Client: The target is a cyclophilin-like domain-containing protein from Pseudomonadota.
Target sequence: MKINVIANGKTLSATISNGTSAQDFYKMLPLELELSDYAGEEKISYLPRKLDVSQEPSGVSASIGDINYYAPWGNLAIFYKPHEKSRGLVHLGKFDGDFSAILSGEKIKVRLEKAE
Starting binder: QRITLDEYAERALRKFVERAKGAKKSEHRDIATDVVEELEARYGDQFSFAEFQQAFRLIAGDYPALMAYVKAHQ

The two are predicted to dock like this:
């Protein structure tokens, strides 16, 4: 399943994985979020509700372009640096290509929507 | 005794500083989670999910301020 991420007038493409948490996230779309920088490694925004993570592994590592969820805090986490395995991270999807538009500044408003 | 959301966040931050000493940067978020889970066990009936998210913002959403606080208290 594909989504569009719209930032600064650019439409970016991402692919949502088959996991139950990723499907739960997909059901929430569309969303308008403000992404903030975390630790110089990721962009985060809190989701309006928690995702169901009951079927997910106990943590994952992150690669550049991963769209993850940090379950304990309930936030979306988009990585632009790699990260060691964290027991709270859940994989939701990945950008299909260049996603540099979301890295502009410390805060950026984005819209996430299902691709048609 | 009930506590304010600000007092809850401050207790979480102080406990984080104590436990983050000597930890890798990559461990800090999980440590913060452990601290908040301990406080949630004590105070969880007092706060909604949205209020817990707000308390986490002192730890997650303003990382430079958090790290400045940690540095000042090591």
Everything said here about structure or binding is computed, not measured. Take the first mutant, which carries R29→F and A60→P. Would this pair likely compromise the hold of the binder on the target?

Consultant: Yes, the hold is predicted to be severely compromised, so the starting design remains the running best. There, R29, in helix 2 of the binder, forms a salt bridge with the target's E42, a backbone H-bond to Y70, and packing against Y38, Y70 and W73. A60, in helix 3, rests on W73. The mutant has no reliably modelled placement, so its new contacts can't be read. One likely factor is that phenylalanine has no charge to offer E42.

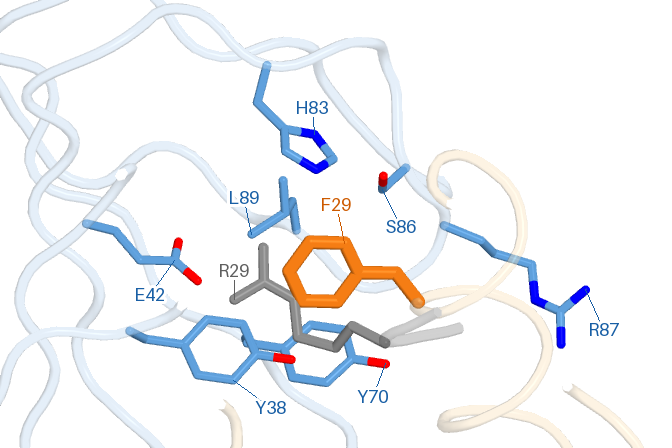
The binder mutation R29→F, with the old side chain in gray, the new one in orange, and target residues Y38, E42, Y70, H83, S86, R87 and L89 in blue. Throughout, dashed lines are the polar contacts of just the one model drawn; the text goes by what most predictions agree on, which may be fewer bonds.

Client: Next, A32→L in helix 2, with F49→W and F56→Y in helix 3. Does this triple give the binder better affinity for the target than the running best has?

Consultant: Yes, better predicted affinity, and all three mutations are carried forward. A32 has only a marginal contact with the target's W73, while L32 packs against it. F49 lies on K50, but W49 moves to W73. Position 56 goes the other way: F56 packs on W73, and Y56 hardly meets it. Binder residue D30 also gains a salt bridge with R87. The larger nonpolar surfaces at 32 and 49 may suit W73, though the three mutations share the credit.

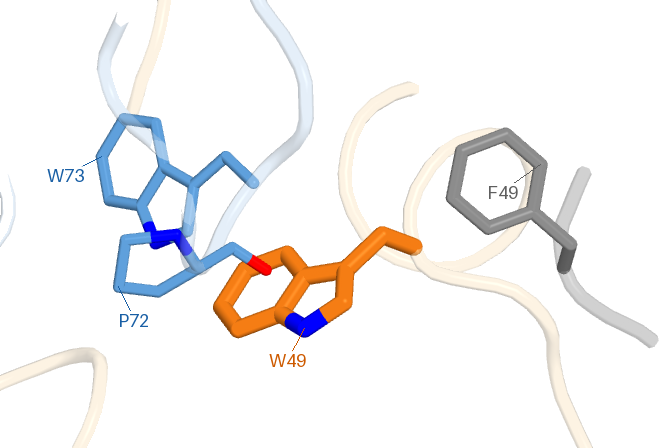
The binder mutation F49→W near target residues P72 and W73, with the old binder laid onto the new pose.

Client: On that new running best, how would D30→S together with W49→V change the binder's engagement with the target?

Consultant: It is predicted to weaken engagement drastically, so neither mutation is kept. D30, in helix 2, has H-bonds to the target's Y70 and S86, and meets R87 through a salt bridge, a backbone H-bond and packing. W49, in helix 3, packs on W73. The model of the mutant is too uncertain to show what replaces these contacts. Serine's lack of charge probably matters, since it can't form a salt bridge with R87, but the loss of the tryptophan may contribute too.

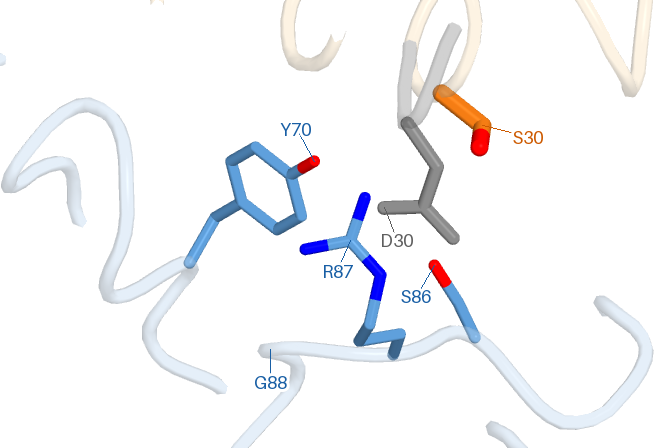
The binder mutation D30→S near target residues Y70, S86, R87 and G88.

Client: And K25→Q, Q53→I and A60→L: so if I introduce all three, does binding go down?

Consultant: Yes, it is predicted to drop, and the running best stands. K25, in helix 2, has a salt bridge with the target's E41, and both packs on A39 and H-bonds to its backbone. Q25 keeps only that H-bond, presumably because a neutral side chain can't pair with E41's charge. In helix 3, Q53 both packs on Y46 and H-bonds to it; I53 only packs. L60 has just a faint contact with Y46 and W73, where A60 packs on W73. The drop can't be assigned to one mutation.

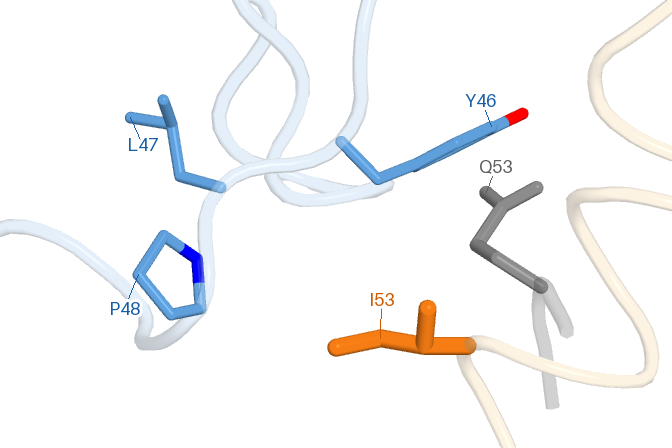
The binder mutation Q53→I near target residues Y46, L47 and P48, with the old binder laid onto the new pose.

Client: Now two neighbours in helix 2, R29→V and D30→R. Would they likely compromise the hold of the binder on the target?

Consultant: Yes, the hold is predicted to be badly compromised, and the mutant is dropped. In the running best, R29 pairs with the target's E42, while D30 pairs with R87. Valine has no charge for the first pairing, and arginine brings a positive charge towards the already positive R87. Losing both charge matches is a plausible reason for the failure. The predicted complex is too unsure to reveal any substitute contacts.

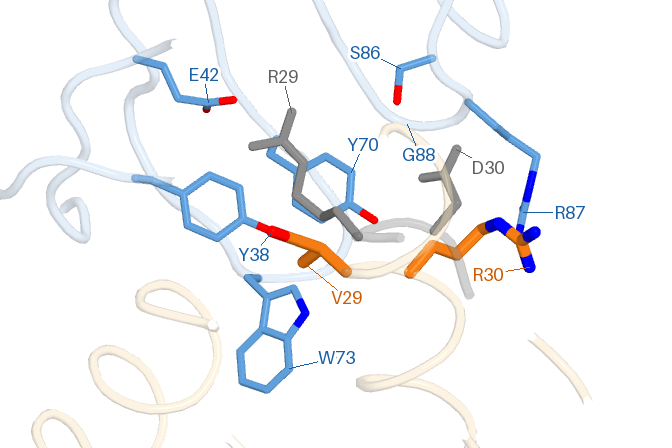
The binder mutations R29→V and D30→R near target residues Y38, E42, Y70, W73, S86, R87 and G88.

Client: What about K25→R and S26→N, also in helix 2? Does this mutant have better affinity for the target than the running best?

Consultant: No, poorer predicted affinity, so K25 and S26 stay. R25 keeps the salt bridge with the target's E41 and the H-bond to the backbone of A39, but loses its packing on A39. N26 keeps S26's H-bond to E84 and adds packing there. Elsewhere, K24 loses a salt bridge with E84, R29 its packing on W73, and D30 its H-bond to Y70, although D30 gains one to the backbone of R87. The contacts offer no clear single cause.

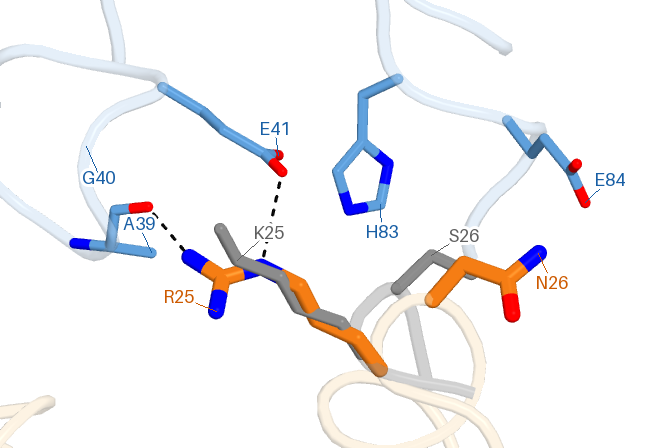
The binder mutations K25→R and S26→N near target residues A39, G40, E41, H83 and E84.

Client: Back in helix 3, how would Q53→L and Y56→E change the binder's engagement with the target?

Consultant: They are predicted to weaken it, and the running best is unchanged. Q53 packs on the target's Y46 and H-bonds to it, whereas L53 has no lasting contact. Y56 has only a slight contact with W73, and E56 has none. W49, though unmutated, also loses its packing on W73. Leucine can't replace glutamine's H-bond, which may be part of the problem, but the two mutations aren't separated here.

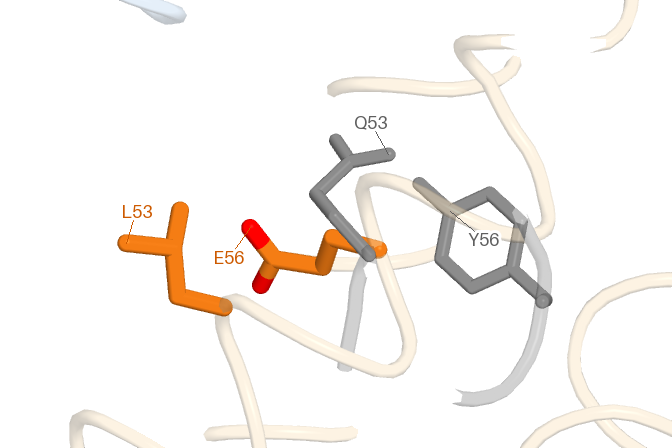
The binder mutations Q53→L and Y56→E, with the old binder laid onto the new pose and no target residue close enough to be drawn.

Client: K24→P falls in the loop just before helix 2, and A60→F in helix 3. So if I introduce both, does binding go down?

Consultant: Yes, it is predicted to drop, and neither mutation is kept. K24 has a salt bridge with the target's E84; P24 touches nothing consistently. F60 still packs on W73, as A60 does. Nearby, S26 loses its H-bond to E84 and R29 its packing on W73. Proline is rigid, so it may disturb the start of helix 2, but the pair doesn't show how much each mutation costs.

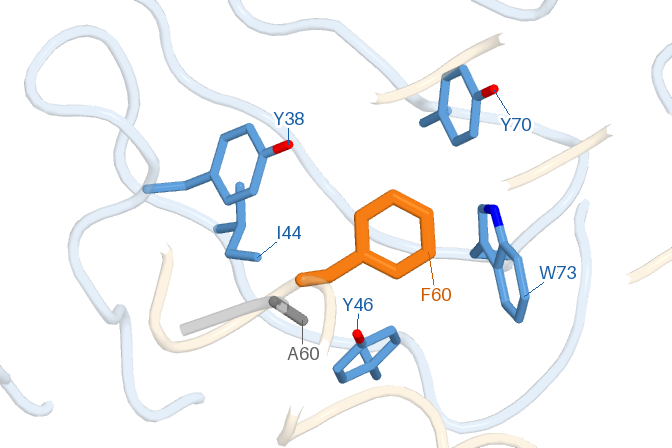
The binder mutation A60→F near target residues Y38, I44, Y46, Y70 and W73.

Client: Consider L32→D with Y56→H. Would that likely compromise the hold of the binder on the target?

Consultant: Unlikely; the hold is predicted to stay about the same, and the running best is retained. L32 packs on the target's W73. D32 packs there and on Y70, and H-bonds to both. H56 packs on W73, where Y56 has little contact. R29 gains packing and an H-bond at H83, and S26 packs on E84. Against that, K24 loses its salt bridge with E84, and K25 its packing and H-bond at A39. Polar contacts may be making up for lost nonpolar surface at position 32.

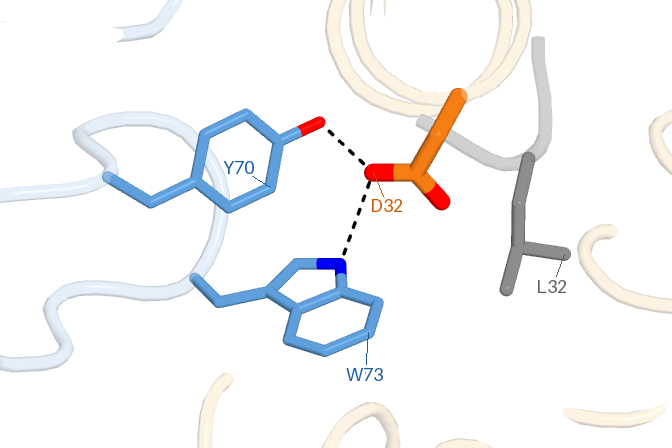
The binder mutation L32→D near target residues Y70 and W73.

Client: Then K21→R in helix 1 and V36→T in helix 2. Does this mutant have better affinity for the target than the running best?

Consultant: Yes, much better predicted affinity, and both mutations are carried forward. Position 21 has no steady contact with the target before or after. V36 has none either, but T36 packs on P72 and W73 and H-bonds to W73. Threonine's hydroxyl, which valine lacks, probably helps. R29 also gains packing on H83 and S86, and an H-bond to H83. These gains coincide with the loss of K24's salt bridge to E84 and K25's contacts with A39, so those seem dispensable here.

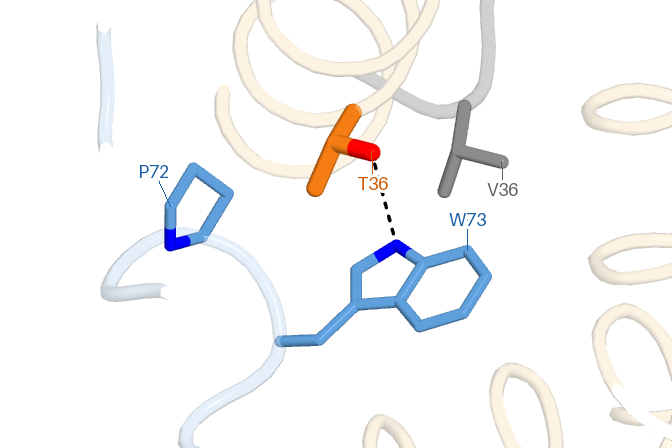
The binder mutation V36→T near target residues P72 and W73.

Client: With that as the running best, how would S26→G and R29→E change the binder's engagement with the target?

Consultant: They are predicted to weaken it greatly, so the mutant is set aside. R29 has a salt bridge with the target's E42, an H-bond to H83, and packing on Y70, H83, S86 and L89. E29 still meets H83 and makes a backbone H-bond to Y70, but its negative charge lies close to E42's, and that repulsion is a likely cost. G26 has less contact with E84 than S26 does, and T33 loses its H-bond to the backbone of R87.

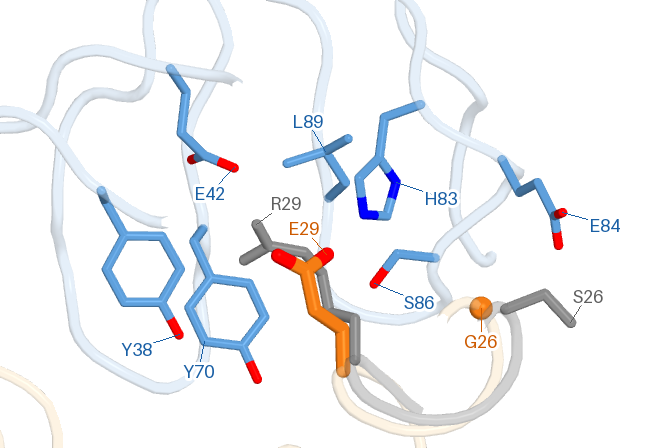
The binder mutations S26→G and R29→E near target residues Y38, E42, Y70, H83, E84, S86 and L89.

Client: And T33→S, R57→V and I59→V: so if I introduce these, does binding go down?

Consultant: Yes, it is predicted to drop sharply, and all three are rejected. T33, in helix 2, H-bonds to the target's Y70 and to the backbone of R87, and packs on P72 and R87. S33 keeps the Y70 H-bond and adds one to W73, but loses R87. In helix 3, V57 still packs on Y46 as R57 does, while V59 loses I59's packing on W73, perhaps because valine is shorter. R29 also loses H83 and S86. The separate costs remain unknown.

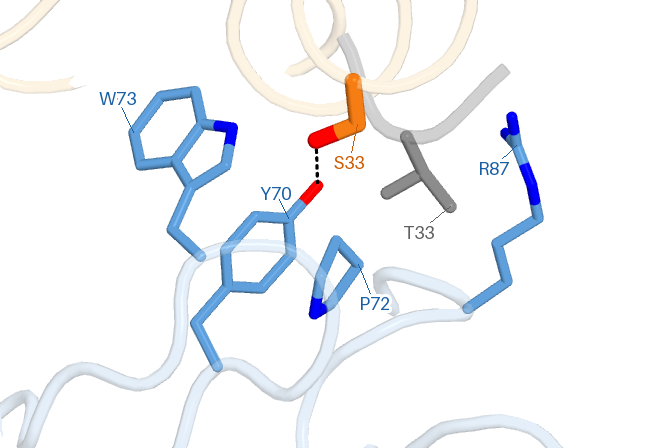
The binder mutation T33→S near target residues Y70, P72, W73 and R87.

Client: Three in helix 3 now: W49→F, L58→E and A60→F. Would they likely compromise the hold of the binder on the target?

Consultant: Unlikely; the hold is predicted to stay about the same, so the running best is kept. W49 packs on the target's K50, W73 and G74. F49 gives up W73 but packs on R49, K50 and G74; being aromatic too, it may serve nearly as well. Position 58 has no steady contact either way. F60 packs on W73 and gains a backbone H-bond to Y38. T36, however, loses its H-bond to W73, so there are both gains and losses.

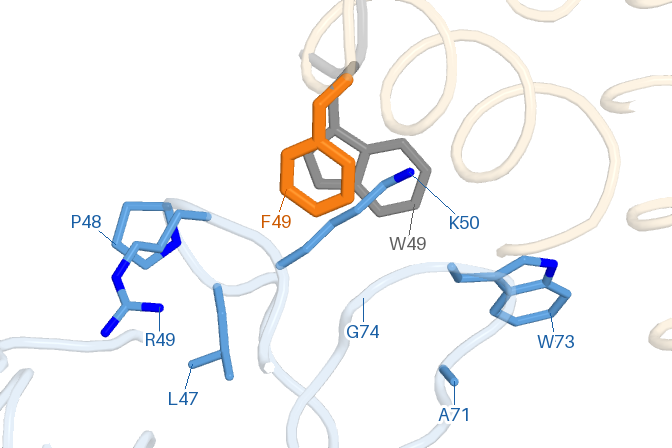
The binder mutation W49→F near target residues L47, P48, R49, K50, A71, W73 and G74.

Client: Does R29→K with D30→R give this binder better affinity for the target than the running best has?

Consultant: No, far poorer predicted affinity, and the mutant is discarded. K29 keeps the salt bridge with the target's E42 and packing on Y70, but loses H83, S86 and L89. R30 loses every steady contact D30 has, including the salt bridge with R87. Two positive charges should repel, which probably explains part of the loss. A new salt bridge from E37 to R87 evidently doesn't compensate.

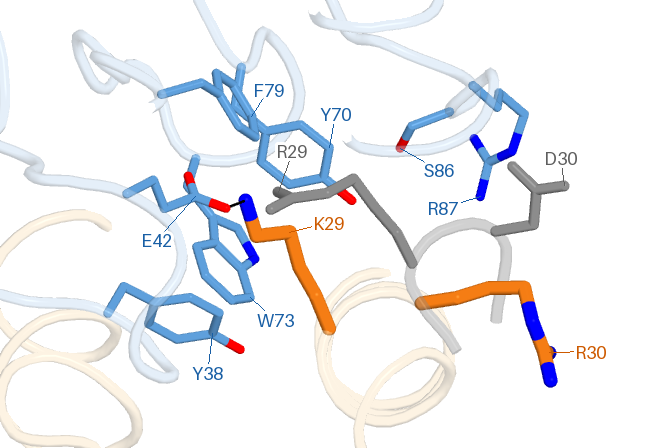
The binder mutations R29→K and D30→R near target residues Y38, E42, Y70, W73, F79, S86 and R87.

Client: How would L13→K in helix 1 and K71→R in helix 3 change the binder's engagement with the target?

Consultant: They are predicted to strengthen it greatly, and both are carried forward. Neither position has steady contact with the target, before or after, and no other contact changes. The interface therefore doesn't explain the gain, and the pair doesn't show which mutation matters.

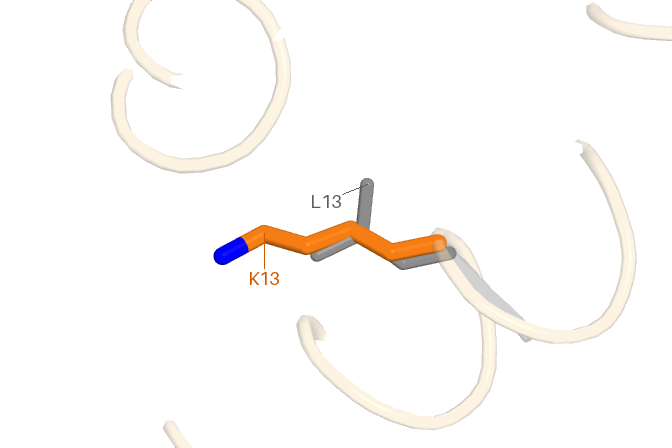
The binder mutation L13→K, with no target residue close enough to be drawn.

Client: On this latest running best, take D34→E and A60→L. So if I introduce them, does binding go down?

Consultant: Yes, a steep drop is predicted, and neither is adopted. Yet E34 keeps D34's salt bridge with the target's R87, and L60 still packs on Y38 and W73 as A60 does. K24 and K25 even regain contacts with E84 and A39. The visible loss is at R29, which no longer reaches H83 or S86. The added bulk at 34 and 60 may shift the helices slightly, but the contacts don't settle it.

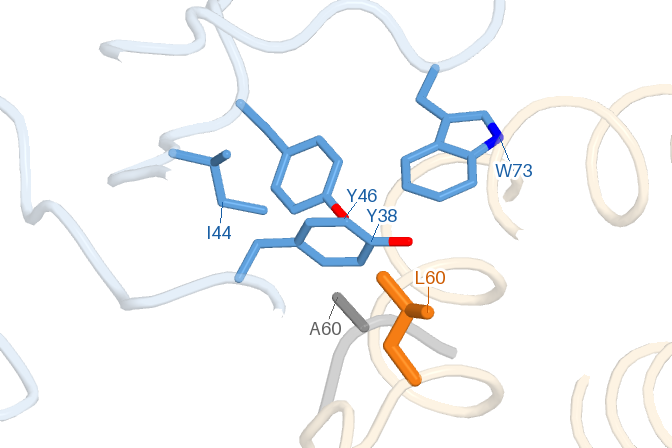
The binder mutation A60→L near target residues Y38, I44, Y46 and W73.

Client: Would R29→Y, Q53→F and Y56→A likely compromise the hold of the binder on the target?

Consultant: Yes, the hold is predicted to be severely compromised, and the running best stands. In it, R29 has its salt bridge with the target's E42 and its H-bond to H83. Q53 packs on Y46 and H-bonds to the backbone of L47, W73 and G74. Y56 packs on Y46 and W73, with a backbone H-bond to Y46. The mutant can't be placed with confidence, so its contacts are unknown. Tyrosine's missing positive charge at 29 is one plausible cause among three mutations.

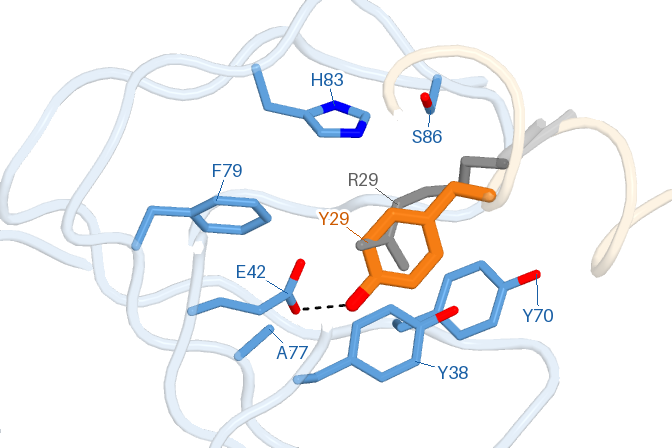
The binder mutation R29→Y near target residues Y38, E42, Y70, A77, F79, H83 and S86.

Client: A milder-looking pair: D30→E and Q53→V. Does it have better affinity for the target than the running best?

Consultant: No, poorer predicted affinity, though not a collapse, and the pair is not kept. E30 retains the salt bridge with the target's R87, the packing there and the H-bond to its backbone, but loses packing on S86. V53 still packs on Y46 but loses all three H-bonds to the backbone of L47, W73 and G74, as a nonpolar side chain must. That may be the larger cost, though the pair can't prove it.

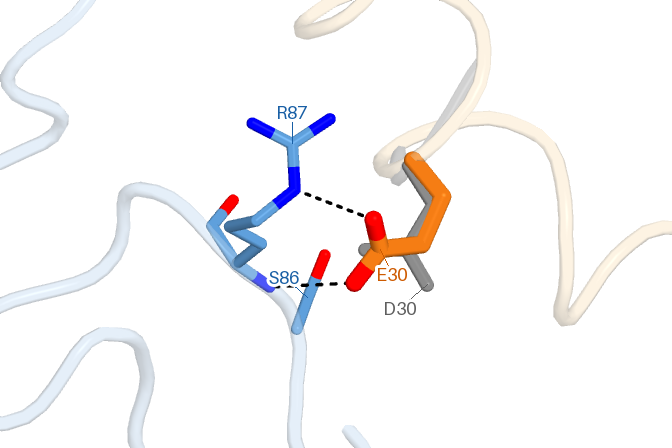
The binder mutation D30→E near target residues S86 and R87.

Client: How would D34→L, E40→D and Y56→L change the binder's engagement with the target?

Consultant: They are predicted to weaken it greatly, so the running best survives. L34 can't form D34's salt bridge with the target's R87, a probable cost of losing the charge. D40 loses E40's slight contact with P72. L56 still packs on Y46 and W73, but loses the backbone H-bond to Y46. R29 again loses H83 and S86, while S26 gains contacts with H83 and E84.

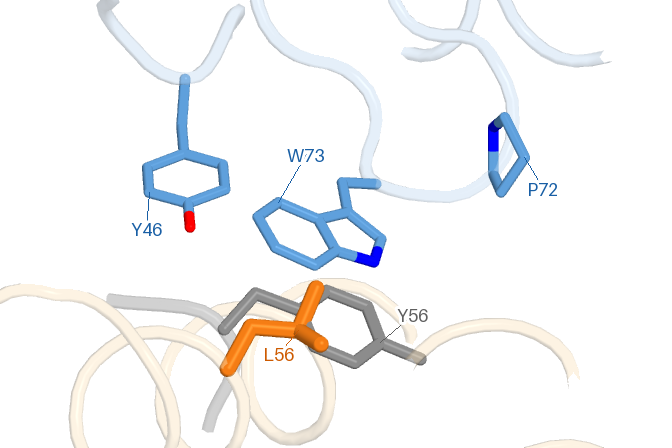
The binder mutation Y56→L near target residues Y46, P72 and W73.

Client: Which design is the overall best, then, and what does this target want from a binder?

Consultant: The overall best is the mutant that added L13→K and K71→R to the earlier A32→L, F49→W, F56→Y, K21→R and V36→T. It is predicted to bind far better than the start.
Final binder: QRITLDEYAERAKRKFVERARGAKKSEHRDILTDVTEELEARYGDQFSWAEFQQAYRLIAGDYPALMAYVRAHQ

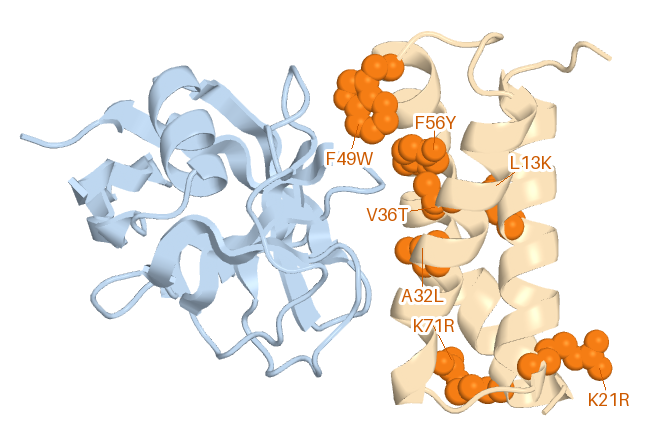
The whole final complex, with the target in pale blue, the binder in pale orange, and the side chains that differ from the start as orange spheres.

Client: And the lessons, position by position?

Consultant: The predictions favor matching charges along helix 2. Keep arginine at 29 for the target's E42 and H83: F, V, E, K and Y all came with large predicted losses, though always alongside other mutations. Keep aspartate at 30 and 34, facing R87. Serine or arginine at 30 accompanied large losses, glutamate a smaller one; at 34, even glutamate did badly in its pair. Lysine at 25 suits E41, and threonine at 33 suits Y70 and R87, again with shared evidence.

Around W73, favor threonine at 36 and a large aromatic at 49, where tryptophan and phenylalanine came out about equal but valine appeared in a failed pair. Position 32 is more tolerant: leucine and aspartate both look workable. In helix 3, keep glutamine at 53 for its H-bonds, since I, L, F and V all appeared in weaker mutants. Tyrosine at 56 is a sound choice, and histidine looked tolerable; E, A and L came with losses. Small alanine at 60 is the safe option, although phenylalanine was once neutral. Isoleucine at 59 adds packing on W73.

Avoid reversing charge opposite E42 or R87, swapping Q53 for a nonpolar residue, or putting proline at 24 or 60. Finally, don't judge by contacts alone: the predicted gain from the changes at 13 and 71 has no explanation at the interface.